A phenylalanine, set on a strand among small hydrophobic residues and acidic side chains, is the most distinctive residue of this site on RimM, a bacterial ribosome maturation factor.

The target sequence is: MADRSPAAKSEASTEEVPLGHVVGIFGVTGEVRLHLYNRESDLLRVSRLVSLTSPQGERREAKVIARSGAGGRVLCRIDGVTDRDAAAALRDWKIAIHPSQLPPPPPGEYYHRDLIGLAVTTASGQALGRVTEIQDAGEVDVWVVHDGVEERFIPAIAAYVLNVDVPAGQVTVADRCASTS

The starting design, a 67-residue minibinder, is: SKGMKFLKKLSEKVKILQEFPTEDGTGYLFRHKGKIFLLPINFNDNYRFSKINDELKEFIKEIEKEL

The two are predicted to dock like this:
Amino acid sequence: MADRSPAAKSEASTEEVPLGHVVGIFGVTGEVRLHLYNRESDLLRVSRLVSLTSPQGERREAKVIARSGAGGRVLCRIDGVTDRDAAAALRDWKIAIHPSQLPPPPPGEYYHRDLIGLAVTTASGQALGRVTEIQDAGEVDVWVVHDGVEERFIPAIAAYVLNVDVPAGQVTVADRCASTS
Amino acid sequence: SKGMKFLKKLSEKVKILQEFPTEDGTGYLFRHKGKIFLLPINFNDNYRFSKINDELKEFIKEIEKEL
Repeated sequence: MADRSPAAKSEASTEEVPLGHVVGIFGVTGEVRLHLYNRESDLLRVSRLVSLTSPQGERREAKVIARSGAGGRVLCRIDGVTDRDAAAALRDWKIAIHPSQLPPPPPGEYYHRDLIGLAVTTASGQALGRVTEIQDAGEVDVWVVHDGVEERFIPAIAAYVLNVDVPAGQVTVADRCASTS
Repeated sequence: SKGMKFLKKLSEKVKILQEFPTEDGTGYLFRHKGKIFLLPINFNDNYRFSKINDELKEFIKEIEKEL
């Protein structure tokens, strides 16, 4: 949803980032198998505080750490879950992380969720609309910017994307990005 | 040469949305089945898709048969 509330720190408690869910148990010492929505994510390769939510809405927080298992499985150890019965009780629980627990992106990179909804203006000050979508076009991401009337496609390269200010909700792009032809 | 032939055939099937300079040539953006893809053609008139999905693979194969 592209129009999430943009208030930075004041909304942290209600906007958790879903990561996946528990699909089963592994072994007898409390590990679980996870399905991660982003299968290439290494986010949980270090210990992190996450929220776990049961199908009935019961919530708890715990530190977790995941590892790769045989056959491409994602195996996860959850603090306080030390036996098979405790692990089995977590089947179908959803796992999410609060944005404040996310690592900062590398310099010059941004989480896609932070780019959606940004106001896009050219260096000369022309408003082009808001980022509505980001697509992986292979060697480059393409930002789709819509002003309610027209779509524009902005390749996410330094020649076109001049400044990104996520806290201010703004992106500055090269003047040529205003042309539709 | 192969790059311009591919681009010509591609443009008969889809709209070229935009072109932009790349490190070693020109990139061409197009939409196929709701997704945006990049065709890079280098200065030597060669092309190479680096990341493609199964639907694009089939589409590329169709175009290449017509070259």

All structures, and every gain or loss in binding, are computed predictions that no experiment has checked. Each mutant is made from the best design so far, called the parent sequence, and compared with it. Substitutions are always in the binder, and residues numbered above 67, such as that phenylalanine, Phe153, belong to the target.

Q: What does I52P do in a loop of the binder?

A: It leaves the predicted stability of the complex about the same. Neither the starting design nor the mutant can be placed reliably on the target, so there are no contacts to compare for the more rigid proline. Ile52 stays.

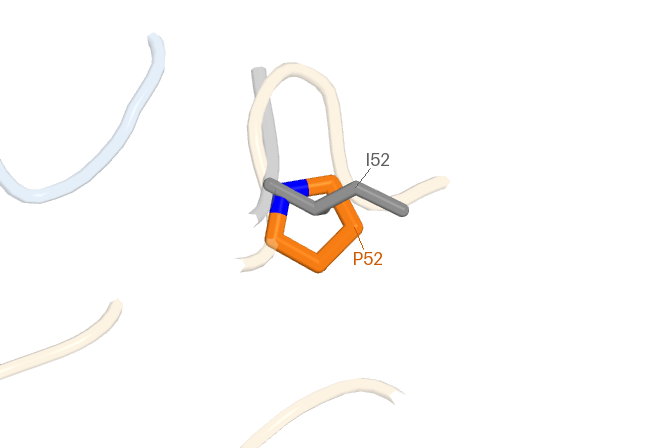
I52P is shown with the old side chain gray and the new one orange; target residues, blue in these close-ups, are too distant to appear here. Each close-up shows one of several predicted models, with close polar atoms joined by dashes; the text follows the consensus of the predictions, so the two can differ.

Q: What happens with Q18R, in the binder's first strand?

A: This substitution is predicted to stabilize the complex greatly. With Gln18 the binder has no dependable placement, whereas Arg18 hydrogen-bonds to the target backbone at Phe153, Cys177 and Ser179 and rests against Pro155 and Ser181. Arginine's reach and multiple hydrogen-bond donors probably let it bridge the target's strand and its C-terminal end. The mutant becomes the parent sequence.

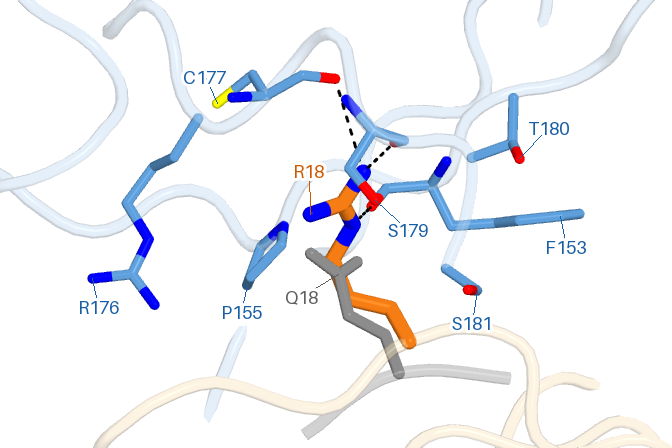
Q18R is shown with target residues including Phe153, Pro155, Cys177 and Ser179.

Q: How does G34L, in the loop between the second and third strands, compare?

A: Predicted stability is essentially unchanged. Like glycine, leucine only grazes the target's Gln135, so the added hydrophobic bulk apparently finds little to cover. The binder's Arg18 gains a hydrogen bond to the Arg176 backbone without evident benefit, and Gly34 is retained.

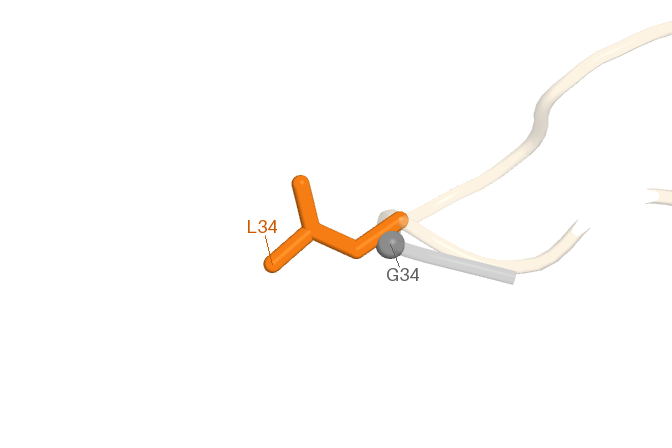
G34L is shown with no target residue near enough to draw.

Q: What is the effect of F20V, in the first strand?

A: It is predicted to destabilize the complex. Phe20 lies against the target's Pro155 and Tyr160, but the shorter valine keeps only Pro155. Contacts shift elsewhere too, including a new salt bridge from the binder's Arg48 to Glu139, yet these seem not to repay the loss of aromatic packing. The parent sequence keeps Phe20.

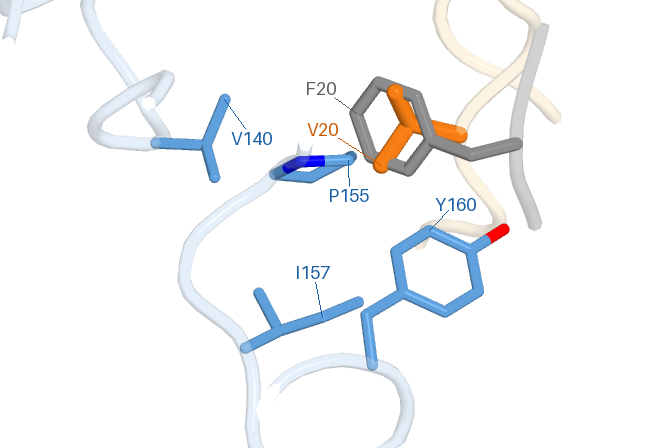
F20V is shown beside the target's Val140, Pro155, Ile157 and Tyr160.

Q: What follows from P21A/L29S, in the first and second strands?

A: The pair is predicted to destabilize the complex severely, and no reliable binding arrangement remains. Pro21 only brushes the target's Ile157, Tyr160 and Arg176, while Leu29 sits against Val142. A small polar serine would suit that hydrophobic spot poorly, although losing proline could also alter the binder's shape. Their effects cannot be separated, and neither is kept.

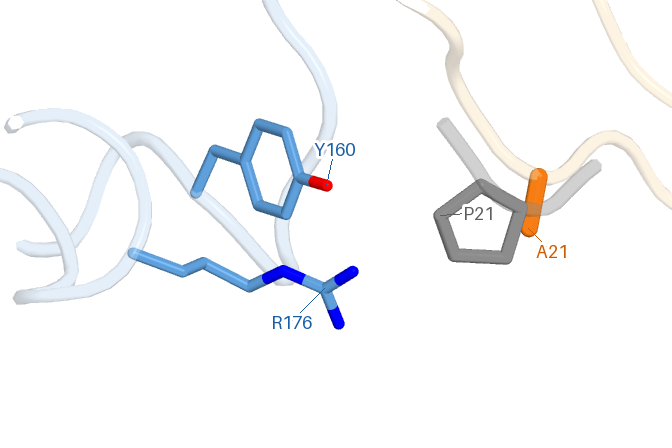
P21A is shown near the target's Tyr160 and Arg176, with the mutant overlaid on the earlier design's pose.

Q: How does R18S/I36K, in the first and third strands, fare?

A: A large destabilization is predicted, with no trustworthy placement of the binder. Serine is probably too short for Arg18's hydrogen bonds to the target backbone. Lysine puts a charge where Ile36 nestles against the target's Gln135, Val142 and Phe153, a largely nonpolar patch. Either substitution could be responsible, and both are dropped.

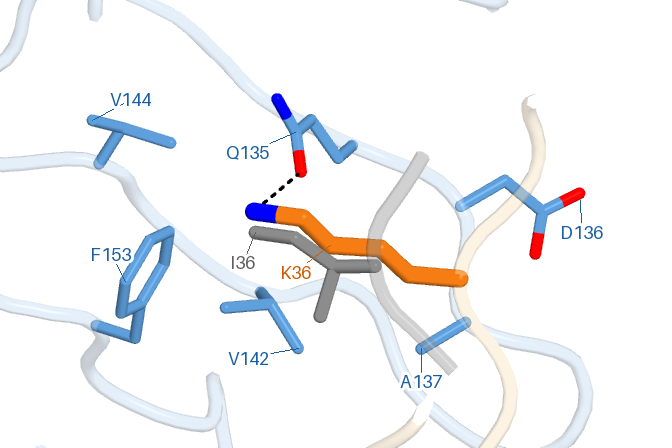
I36K is shown with target residues including Gln135, Val142, Val144 and Phe153.

Q: What about I36V on its own?

A: This mutant is predicted to destabilize the complex strongly. Valine keeps isoleucine's backbone hydrogen bond to the target's Gln135 and still meets Gln135, Val142 and Phe153, so the contacts do not explain the result. A side chain one carbon smaller may simply fill the space less snugly. Ile36 remains.

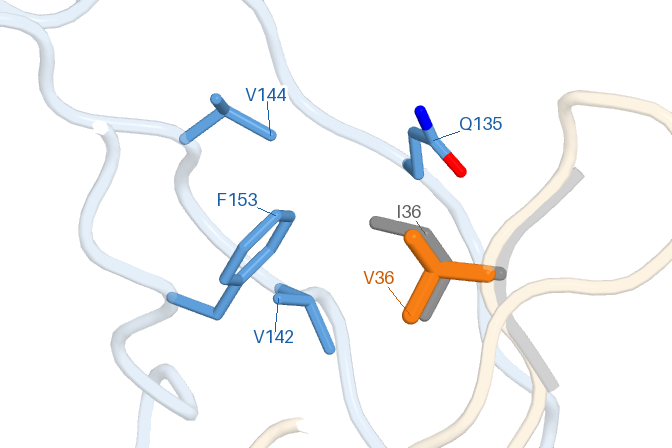
I36V is shown against the target's Gln135, Val142, Val144 and Phe153.

Q: What does F20Y, which adds a hydroxyl to the ring, do?

A: The substitution is predicted to destabilize the complex. Tyrosine keeps the contacts with the target's Pro155 and Tyr160 and adds Ile157, but the binder's Arg18 loses its hydrogen bond to the Cys177 backbone. That disturbance may outweigh the extra packing, and Phe20 is retained.

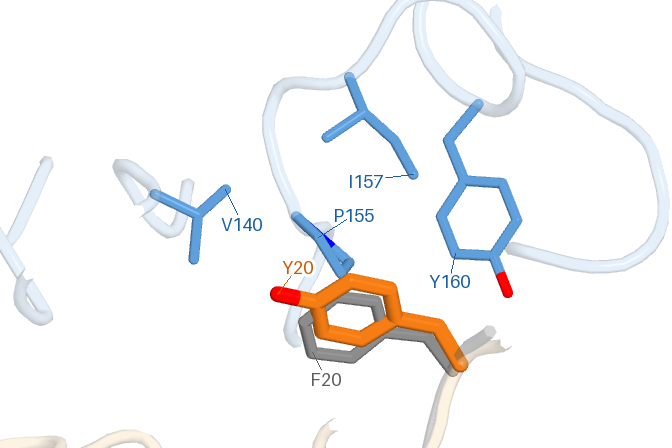
F20Y is shown with the target's Val140, Pro155, Ile157 and Tyr160.

Q: How does the complex respond to P40L, in the third strand?

A: Leucine here is predicted to stabilize the complex. Both residues merely skim the target's Glu139, and the contact changes lie elsewhere. The binder's Arg48 gains a salt bridge with Glu139, while Ser50 and Arg18 gain hydrogen bonds to the backbones of Ala137 and Arg176, respectively. Meanwhile Arg31 loses its salt bridge with Glu151, and Leu38 its packing against Glu139. Removing proline's backbone constraint may let the sheet settle differently on the target. P40L joins the parent sequence.

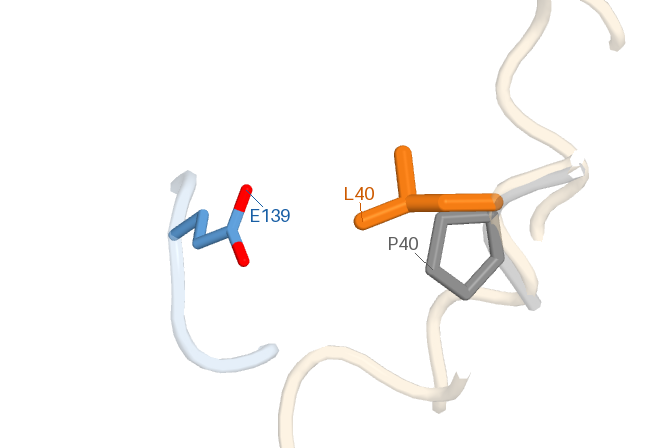
P40L is shown near the target's Glu139.

Q: And F20Y, now with Leu40 in place?

A: The predicted effect is roughly neutral. Tyrosine again adds the target's Ile157 to Pro155 and Tyr160, and this time the binder's Arg18 loses no hydrogen bond. The hydroxyl's cost thus seems to depend on the surrounding sequence, though it helps in neither setting. Phe20 stays.

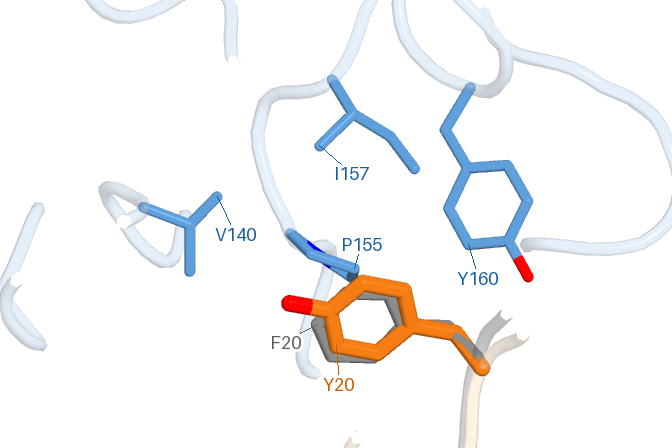
F20Y is shown amid the target's Val140, Pro155, Ile157 and Tyr160.

Q: What comes of L17M/K35L, in the first and third strands?

A: Together they are predicted to stabilize the complex. Leu17 leans on the target's Phe153, and the longer, more flexible methionine reaches Glu151 too. Position 35 has only glancing contact with Gln135 before and after. The binder's Leu29 also gains packing against Phe153 and Pro155, while Arg18 adds a hydrogen bond to Ser179 and loses contact with Ser181. A closer fit around Phe153 is a plausible cause, but neither substitution can be credited alone. Both enter the parent sequence.

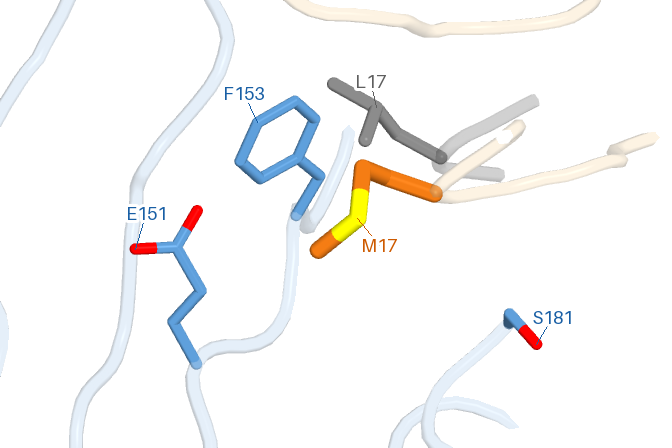
L17M is shown with the target's Glu151, Phe153 and Ser181.

Q: What happens when R18Y puts an aromatic ring in the first strand?

A: The complex is predicted to be destabilized. Tyr18 keeps the hydrogen bond to the target's Phe153 backbone and lies against Phe153, Pro155 and Tyr160, but arginine's bonds to Arg176, Cys177 and Ser179 disappear. The binder's Met17, Phe20 and Leu29 also lose packing. New contacts, including those with the target's Val140, apparently cannot replace the polar network, so Arg18 is kept.

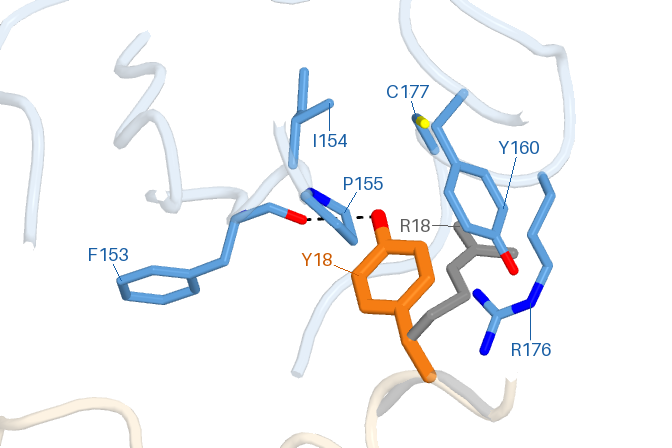
R18Y is shown near the target's Phe153, Pro155, Tyr160, Arg176 and Cys177, with the old binder overlaid on the new pose.

Q: What is the result of L38F/R48A, in the third and fourth strands?

A: This mutant is predicted to destabilize the complex greatly. Phe38 presses against the target's Ala137 and Glu139, which leucine only brushes, but Ala48 gives up arginine's salt bridge with Glu139 and makes no lasting contact. The binder's Leu29 also loses Pro155. The missing charge pair, crowding by the ring or both could be the cause. The parent sequence is unchanged.

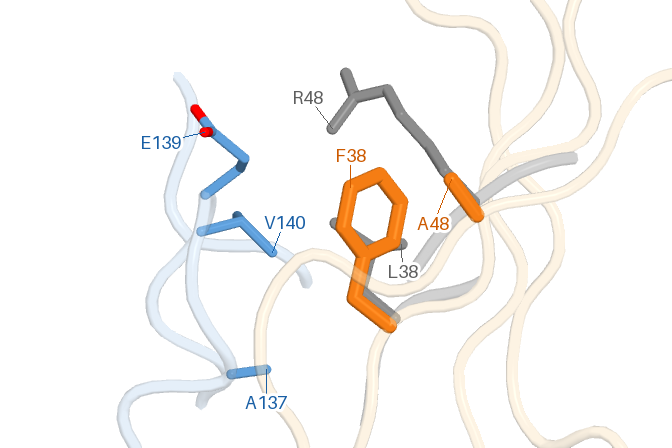
L38F/R48A is shown with the target's Ala137, Glu139 and Val140.

Q: How does R18E/I36Y compare with the parent sequence?

A: It is predicted to destabilize the complex sharply, leaving no credible docked arrangement. Glutamate's side chain cannot donate the hydrogen bonds that Arg18 offers the target backbone, and it brings negative charge to an acidic site. Tyrosine may be too bulky for Ile36's place against the target's Val142 and Phe153. The share of each is unknown, and neither is carried forward.

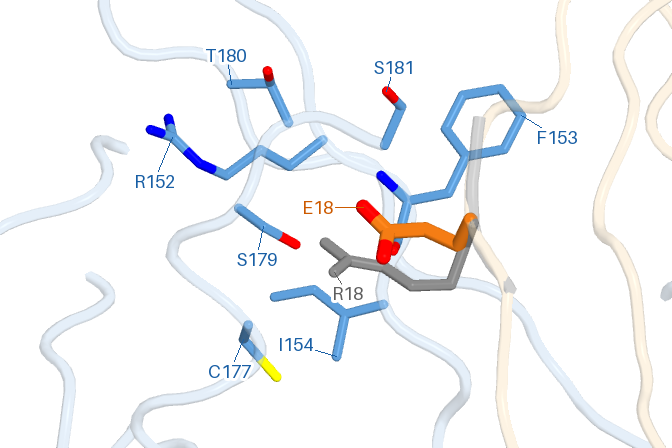
R18E is shown near the target's Phe153, Cys177 and Ser179, with the mutant overlaid on the earlier design's pose.

Q: What does R31F/K51E do, in the second strand and a loop?

A: Strong destabilization is predicted, and the binder can no longer be positioned with confidence. In the parent sequence, Arg31 forms salt bridges with the target's Glu133 and Glu151 and touches Phe153, while Lys51 pairs with Asp136 and hydrogen-bonds to its backbone. Removing one positive charge and reversing the other probably spoils the match to this acidic surface, though neither is tested alone. Both substitutions are discarded.

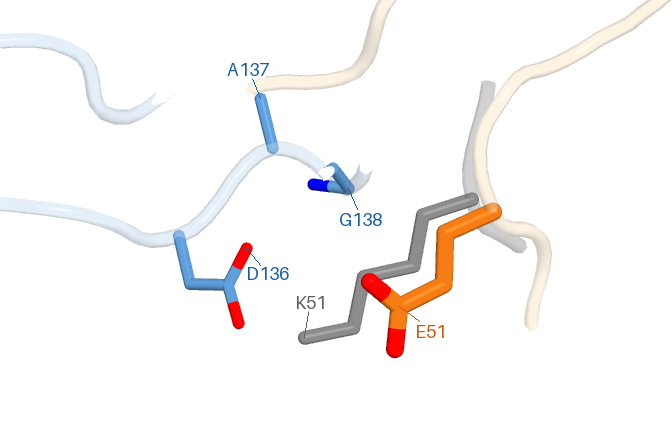
K51E is shown beside the target's Asp136, Ala137 and Gly138.

Q: What if M17L/R18Q restores two starting residues?

A: The reversion is predicted to destabilize the complex severely. Leu17 keeps the target's Phe153 but loses Glu151, and Gln18 retains only the hydrogen bond to the Phe153 backbone. The binder's Leu29 also loses packing, and Arg31 its salt bridge with Glu133. Given the earlier effect of Q18R alone, losing arginine probably accounts for much of this. Met17 and Arg18 stay.

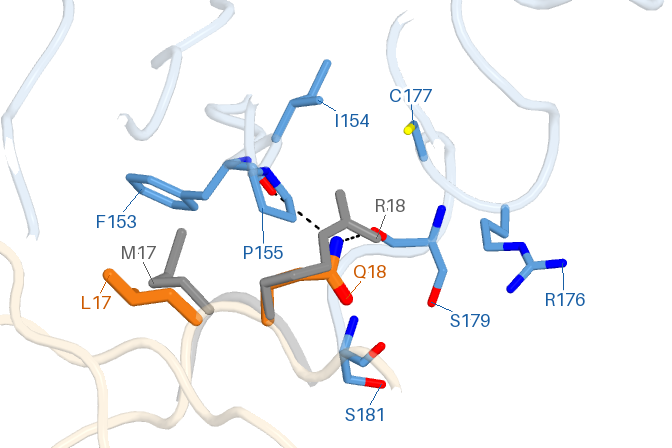
M17L/R18Q is shown with target residues including Phe153, Pro155, Arg176, Cys177 and Ser179.

Q: How does P21E/G34N, in the first strand and a loop, turn out?

A: These substitutions are predicted to destabilize the complex greatly. Glu21 forms a salt bridge with the target's Arg176, which proline scarcely reaches, but Asn34 loses the backbone hydrogen bond that Gly34 now makes to Gln135. The binder's Met17, Arg18 and Leu29 each lose some packing, despite gains against the target's Ser181 and Ala137. Proline and glycine both have unusual backbone preferences, so replacing either may distort the binding face. Neither substitution is kept.

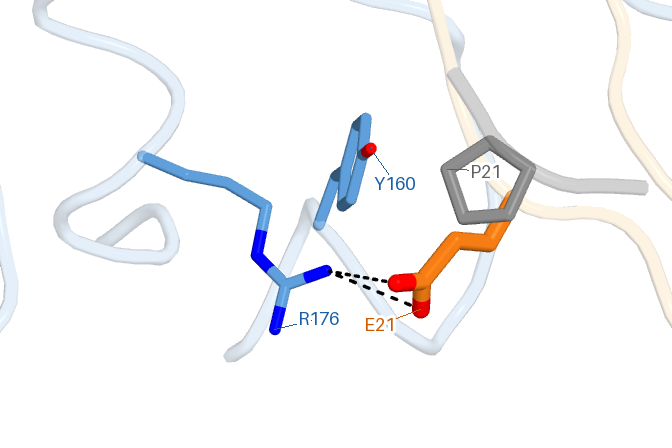
P21E is shown with the target's Tyr160 and Arg176.

Q: What is the effect of L29I, in the second strand?

A: Isoleucine is predicted to destabilize the complex. It meets the same target residues as leucine, Val142, Phe153 and Pro155, so its own contacts offer no explanation. Branching nearer the backbone may nudge its neighbours, since the binder's Met17 loses Glu151 while Leu38 gains Ala137. Leu29 is retained.

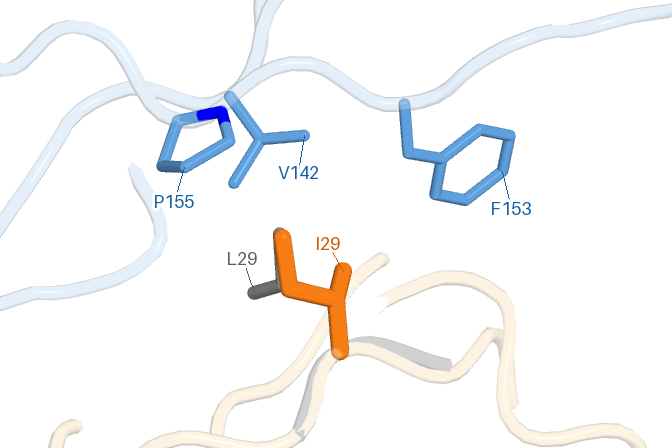
L29I is shown against the target's Val142, Phe153 and Pro155.

Q: Which design is best overall?

A: The best carries L17M/Q18R/K35L/P40L. It is predicted to form a far more stable complex than the starting design, and its interface is modelled with confidence.

Its sequence is: SKGMKFLKKLSEKVKIMREFPTEDGTGYLFRHKGLIFLLLINFNDNYRFSKINDELKEFIKEIEKEL

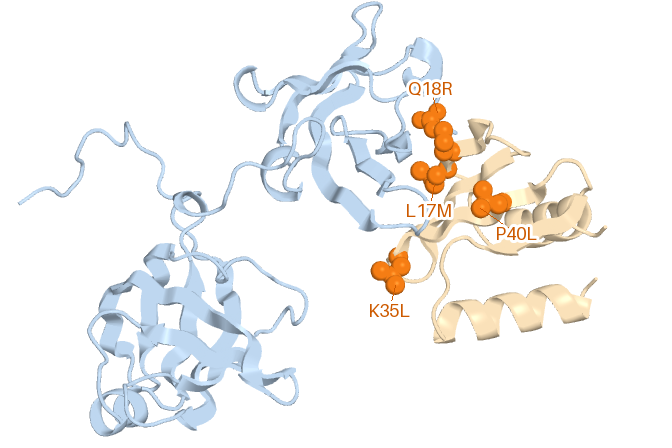
The whole final complex is shown with the target pale blue, the binder pale orange and the side chains that differ from the start as orange spheres.

Q: What does this target want from a binder?

A: The predictions favor, above all, arginine at binder position 18, where a long hydrogen-bond donor reaches the target backbone at Phe153, Arg176, Cys177 and Ser179. Nearby they favor closely fitted hydrophobic side chains: Ile36 and Leu29 against the target's Val142 and Phe153, and Phe20 against Pro155, Ile157 and Tyr160. Met17, which lies on Glu151 and Phe153, is favored in combination with Leu35.

They also favor positive charges facing the target's acids, with Arg31 at Glu133 and Glu151, Arg48 at Glu139 and Lys51 at Asp136, although these are varied only in double mutants. The binder's Gly34 and Ser50 add hydrogen bonds, and leucine is preferred to proline at position 40, apparently for indirect reasons.

The predictions argue against replacing Arg18, removing those positive charges, or putting polar residues into the hydrophobic patch. Even modest shrinking or reshaping at positions 20, 29 and 36 can lower predicted stability, and a new contact is no sure gain when existing ones are lost along with it.